# Substitutions in a minibinder against a Bifidobacterium cupin

The target was a cupin type-2 domain-containing protein from Bifidobacterium.

Target sequence: MNTDESQMQVLPDLTNMVSVQPEATVSRTVMHTEGGNVVLFSFDTGQQLSEHTAAMPVFVQVLSGRLLIKGGDDEQEVAPGELVYFPTRLPHAITALEPSVMMLTMITPARARNAIDA

Starting binder sequence: SLEEMIKRQVAKQIKVIKEYGYVIIKRKGAGAALYIPDLDLQYFITLEKELEEVIKELKKEGIKFEIIDDFLF

Computed backbone of the complex, before any changes:
Amino acid sequence: MNTDESQMQVLPDLTNMVSVQPEATVSRTVMHTEGGNVVLFSFDTGQQLSEHTAAMPVFVQVLSGRLLIKGGDDEQEVAPGELVYFPTRLPHAITALEPSVMMLTMITPARARNAIDA
Amino acid sequence: SLEEMIKRQVAKQIKVIKEYGYVIIKRKGAGAALYIPDLDLQYFITLEKELEEVIKELKKEGIKFEIIDDFLF
């Protein structure tokens, strides 16, 4: 991975940057940028990320497996190829229906503010 | 049992942390995570008893750690 601060960043094999651990939820931040962070989560079957709100808007994609995702009053099984969006104030929760890897892209509101300040 | 699950989880986490000899405990509200900076990797802790057991085992193994007030993601 090239991290020379001003270069295009490429992650050639996202799903191998985190692995499902027995009976665990694990995350790894795989990209830090001024516009946001990309975080991978792995879940063993039945693992949960309990109901919470995020500090910033987030997009969620499933890279492998299947998640039950709750947002507000809505609940949806999510699989690879689908995209979920959570606004900052929406409570959400995630339960893994099978061993799963999820990518969470955090959009920093400060990106727009940082562009103004820069 | 819940107690047995907690001990199994903590034992697995400690096994990984021992290879690096240092861990940061990130806390925000009731939530916590064990952060390994060299890997940019976090183990999420959702139960207070699990966090207590982790800290106990870190001290027992002589593993350096610090606790910071930071976002978990």

Every structure and binding effect described here was computed by a predictive model, not measured.

## Candidate 1: L41->P + F44->H

L41->P + F44->H was predicted to weaken binding relative to the starting binder, the initial reference. In the binder's third strand, L41 had rested on target V26, and F44 on target T25, S27, F41 and L49. The candidate could not be placed reliably, perhaps because proline, lacking an amide hydrogen, disturbed the strand.

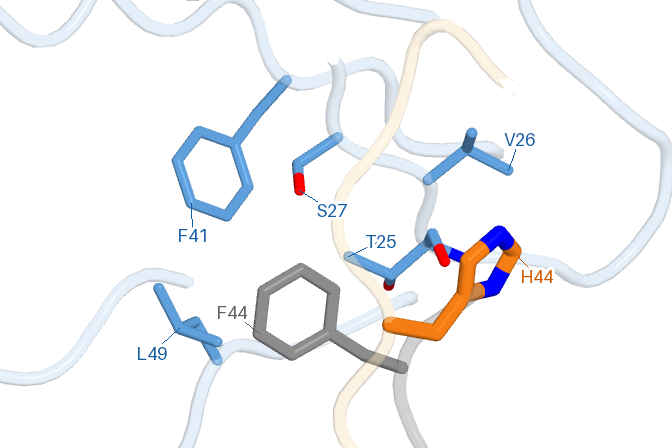
F44->H overlaid on the reference pose near target T25, S27 and F41, with the old side chain gray, the new orange and target residues blue. Dashes in these pictures mark polar contacts in a single prediction; some don't hold up in repeat predictions, and the text doesn't count them.

## Candidate 2: K12->R + F44->H

Predicted binding strengthened greatly with K12->R + F44->H, which became the reference. In the first helix, K12 had only grazed target P22; R12 lay against it and formed a salt bridge with target E23. H44 kept phenylalanine's contacts, also reached target V26 and hydrogen-bonded to target S27, suggesting that a polar ring suited this partly polar patch. Neither substitution could be credited alone.

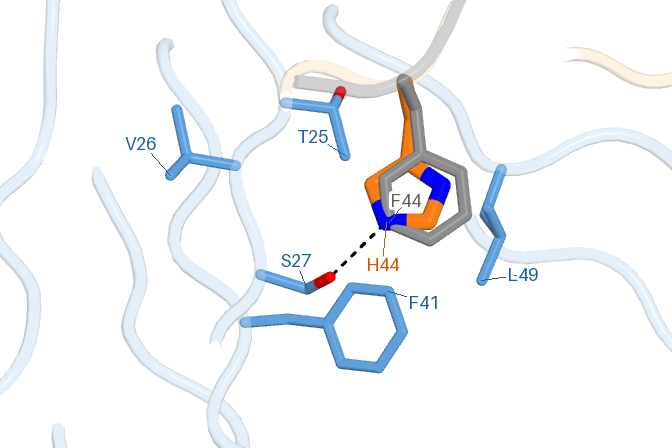
F44->H among target T25, V26, S27, F41 and L49.

## Candidate 3: R8->K + Y43->L

R8->K + Y43->L was predicted to weaken binding. Binder position 8 lost its salt bridge with target E23. On the strand, L43 still met target V26 but gave up tyrosine's hydrogen bond to target Q21 and its packing against Q21 and A24. Preserving charge and hydrophobicity was apparently not enough.

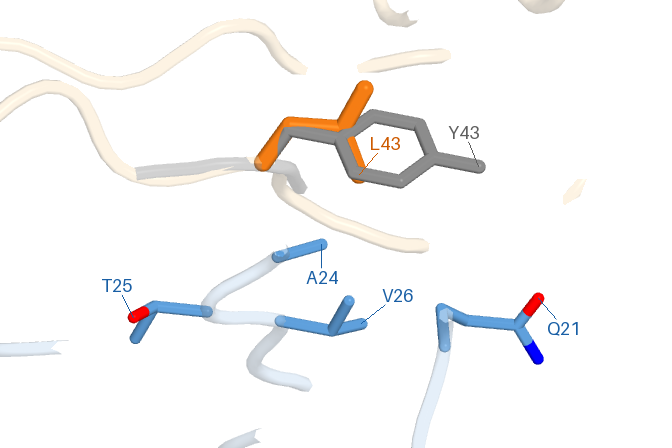
Y43->L beside target Q21, A24 and V26.

## Candidate 4: M5->H + L41->M + H44->S

Much weaker binding was predicted for M5->H + L41->M + H44->S, and no dependable pose emerged. Binder M5 had merely brushed target E23, whereas L41 and H44 had lain along the target's strand. Serine was probably too small to replace the ring, although its effect was not isolated.

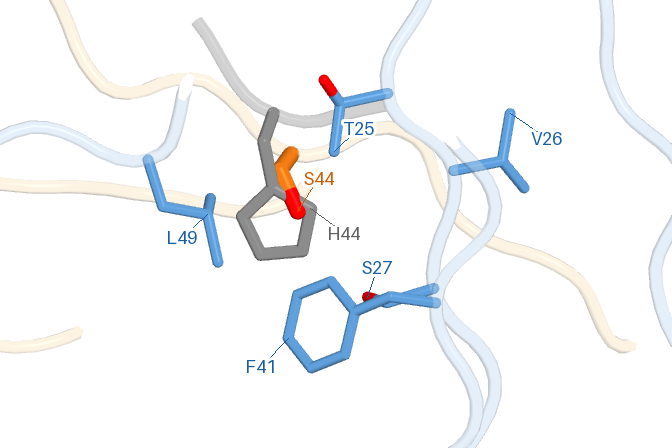
H44->S with target T25, V26, S27, F41 and L49.

## Candidate 5: R12->L + L39->P

R12->L + L39->P sharply weakened predicted binding and left the binder's placement uncertain. Leucine removed a charge facing target E23, while proline may have distorted the loop whose backbone had bonded to target R28.

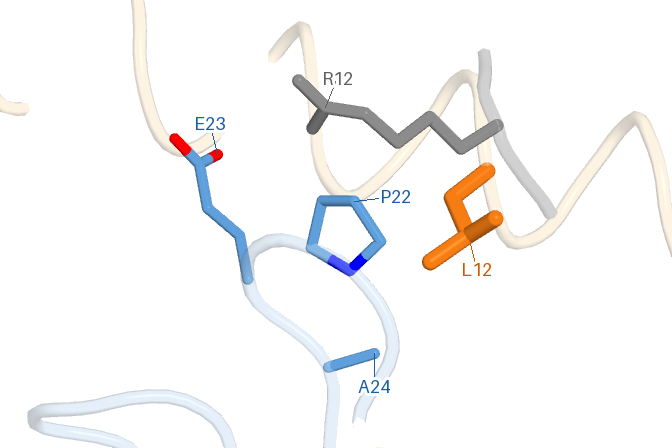
R12->L near target P22, E23 and A24.

## Candidate 6: L39->D + Q42->W

With L39->D + Q42->W, binding was expected to weaken. Both positions kept their backbone bonds, but tryptophan lost glutamine's side-chain hydrogen bond to target S27, a small hydroxyl-bearing residue that may prefer a polar partner. Binder Y43 also parted from target Q21.

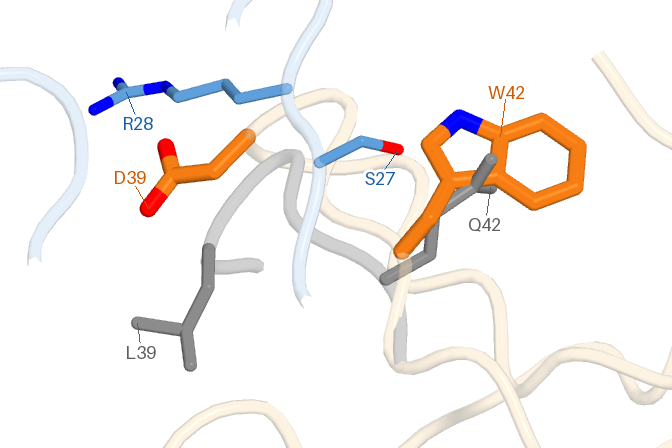
Q42->W and L39->D beside target S27 and R28.

## Candidate 7: Q9->Y + L39->E + Q42->Y

Q9->Y + L39->E + Q42->Y was predicted to weaken binding. E39 gained a salt bridge with target R28, but the tyrosines dropped the hydrogen bonds that the glutamine side chains had made to target S27 and the backbone of target E23. Those losses may have outweighed the new charge pair.

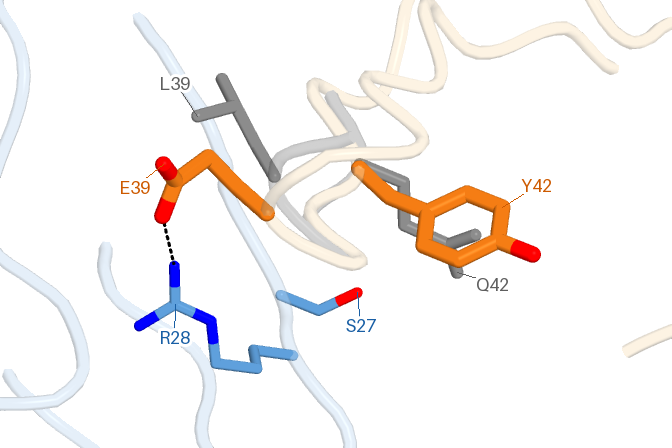
Q42->Y and L39->E beside target S27 and R28.

## Candidate 8: R12->I + Y43->N

Modelled binding weakened greatly under R12->I + Y43->N, with no trustworthy pose. Isoleucine could not form a salt bridge with target E23, and asparagine probably lacked the reach to cover target Q21, A24 and V26 as tyrosine had.

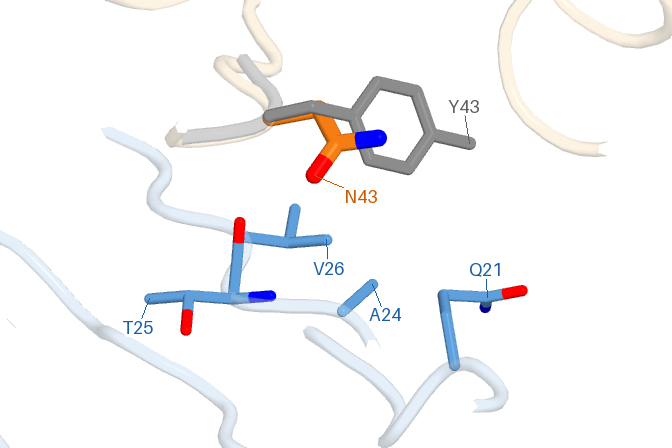
Y43->N near target Q21, A24 and V26.

## Candidate 9: Q42->F + F73->H

The prediction for Q42->F + F73->H was weaker binding. The binder's terminal F73 had nestled against target F41, L49, H52 and L104; histidine found no stable contact, plausibly being too polar for that mostly hydrophobic patch. Position 42 again lost its side-chain bond to target S27.

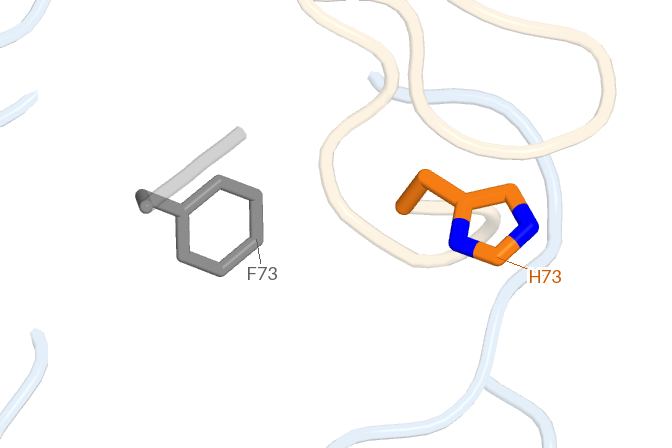
F73->H, with the old binder overlaid on the new pose and no target residue near enough to draw.

## Candidate 10: L41->V + Q42->Y

L41->V + Q42->Y weakened predicted binding. The shorter valine only skimmed target V26 and R28, where leucine had packed, and Y42 retained just its backbone pairing with target S27. Neighboring binder residues lost hydrogen bonds to target R28 and Q21, suggesting a looser strand.

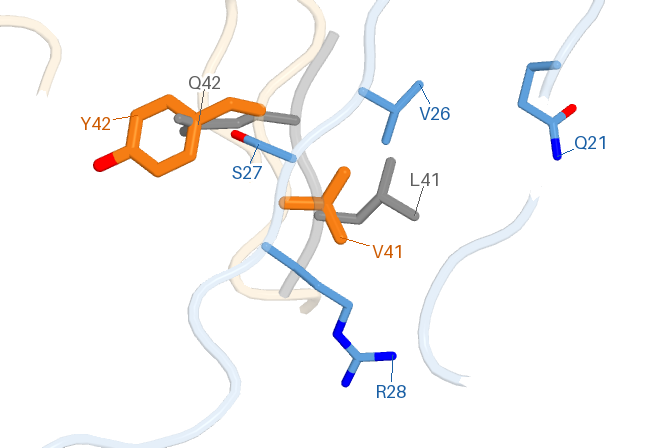
Q42->Y and L41->V with target Q21, V26, S27 and R28.

## Candidate 11: Q9->R + A30->Y + D40->N

Q9->R + A30->Y + D40->N was predicted to strengthen binding greatly and became the reference. N40 added a hydrogen bond to the backbone of target T29, plausibly because an amide can donate where a carboxylate cannot. R9 preserved glutamine's contacts with target E23, and the loop residue Y30 lightly touched target S50 and E51. These modest changes did not fully explain so large a gain.

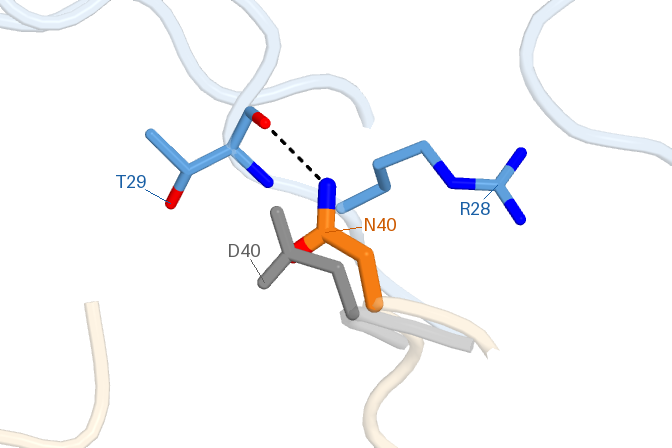
D40->N next to target R28 and T29.

## Candidate 12: Q42->E + E52->K + F73->W

Q42->E + E52->K + F73->W left predicted binding about the same, so the reference stood. W73 lay against target L49 and H52 instead of V39, F41, E51 and L104. E42 lost the side-chain bond to target S27, while binder R9 gained one to target Q47, so the changes may have balanced. Binder position 52 had no lasting target contact either way.

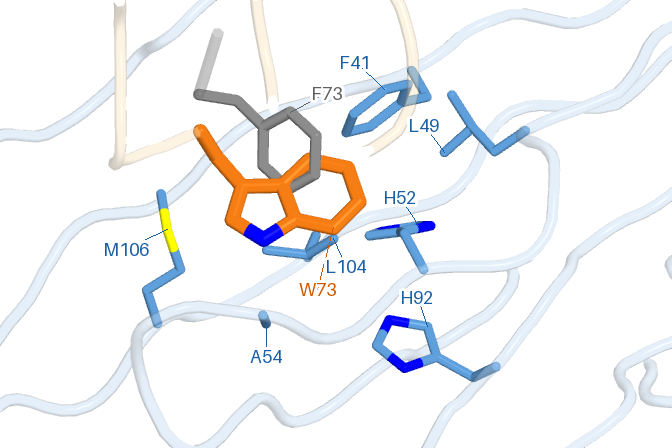
F73->W among target F41, L49, H52, H92 and L104.

## Candidate 13: G29->H + Q42->E

Stronger binding was predicted for G29->H + Q42->E, and both substitutions entered the reference. E42 this time kept both hydrogen bonds to target S27. H29 only brushed target H52 and T53, but binder Y30 now packed against target L49, and the backbones of binder L72 and F73 bonded to target A55 and H52, respectively. The benefit may therefore have come from better-seated loops.

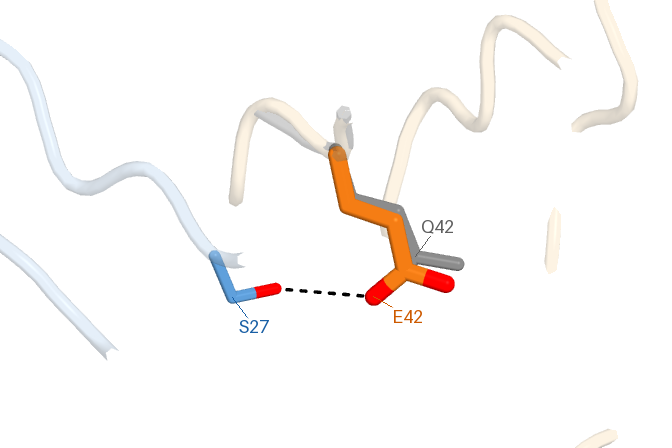
Q42->E beside target S27.

## Candidate 14: R12->V + L41->M

R12->V + L41->M made little difference to predicted binding and was not kept. V12 lost the salt bridge to target E23, which binder R8 and R9 perhaps made dispensable. Methionine, long and hydrophobic, still covered target V26, though not R28. This hinted that accompanying substitutions mattered more in candidates 4, 5 and 8, although their reference differed.

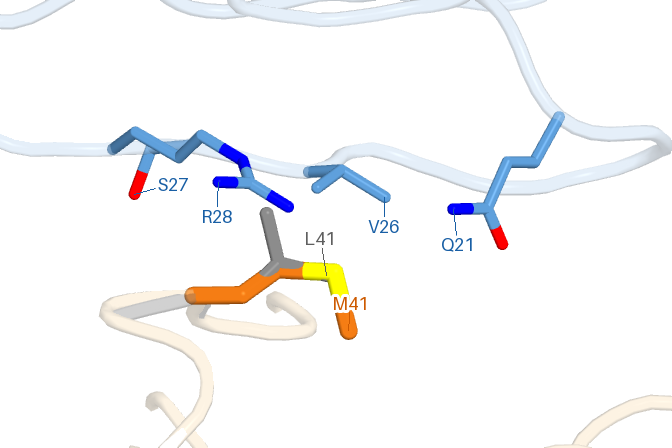
L41->M near target V26, S27 and R28.

## Candidate 15: R9->K + L41->V

R9->K + L41->V was predicted to weaken binding severely. K9 held on to target E23 but lost target Q47. Valine again scarcely reached target V26 and R28, and hydrogen bonds from binder N40 to target R28 and binder Y43 to target Q21 disappeared. As in candidate 10, valine seemed too short.

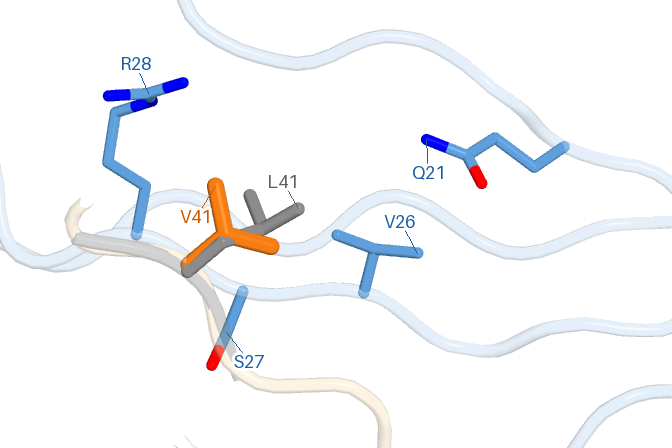
L41->V near target Q21, V26, S27 and R28.

## Candidate 16: R9->G + R12->A + L41->G

Computed binding was far weaker with R9->G + R12->A + L41->G, and no reliable complex emerged. The substitutions stripped away side chains that had engaged target E23, Q47, V26 and R28. Glycine may also have destabilized the helix and strand.

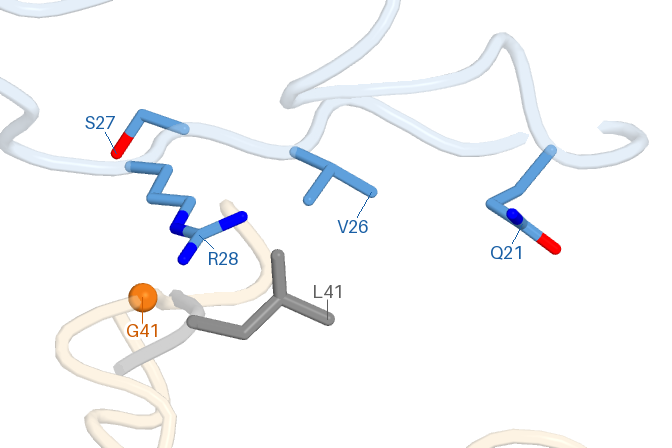
L41->G near target V26, S27 and R28.

## The final design

Candidate 13 ranked best, with far stronger predicted binding than the start. It carried Q9->R + K12->R + G29->H + A30->Y + D40->N + Q42->E + F44->H.

Final sequence: SLEEMIKRRVARQIKVIKEYGYVIIKRKHYGAALYIPDLNLEYHITLEKELEEVIKELKKEGIKFEIIDDFLF

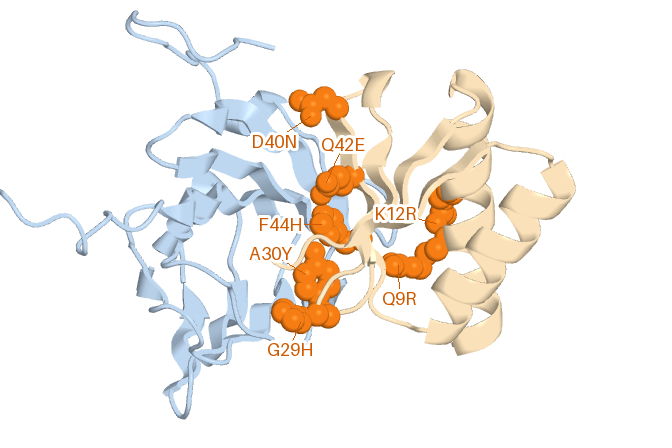
The final complex, with the target pale blue, the binder pale orange and side chains that differ from the start as orange spheres.

## What the predictions favored

The predictions favored a binder strand running along target T25 to T29. Its preferred side chains were an amide at 40, leucine or perhaps methionine at 41, glutamine or glutamate at 42, tyrosine at 43 and histidine at 44, combining packing over target V26 with hydrogen bonds to target Q21, S27 and T29.

Around the strand, they favored arginines at binder positions 8, 9 and 12 facing target E23, although 12 appeared replaceable. Binder Y30 and a large hydrophobic ring at 73 covered the patch around target L49 and H52.

Weaker predicted binding accompanied proline at binder position 39 or 41, valine or glycine at 41, aromatics at 42, ring loss at 43 or 44, and histidine at 73. Because substitutions always came in groups, each of these preferences remained an inference.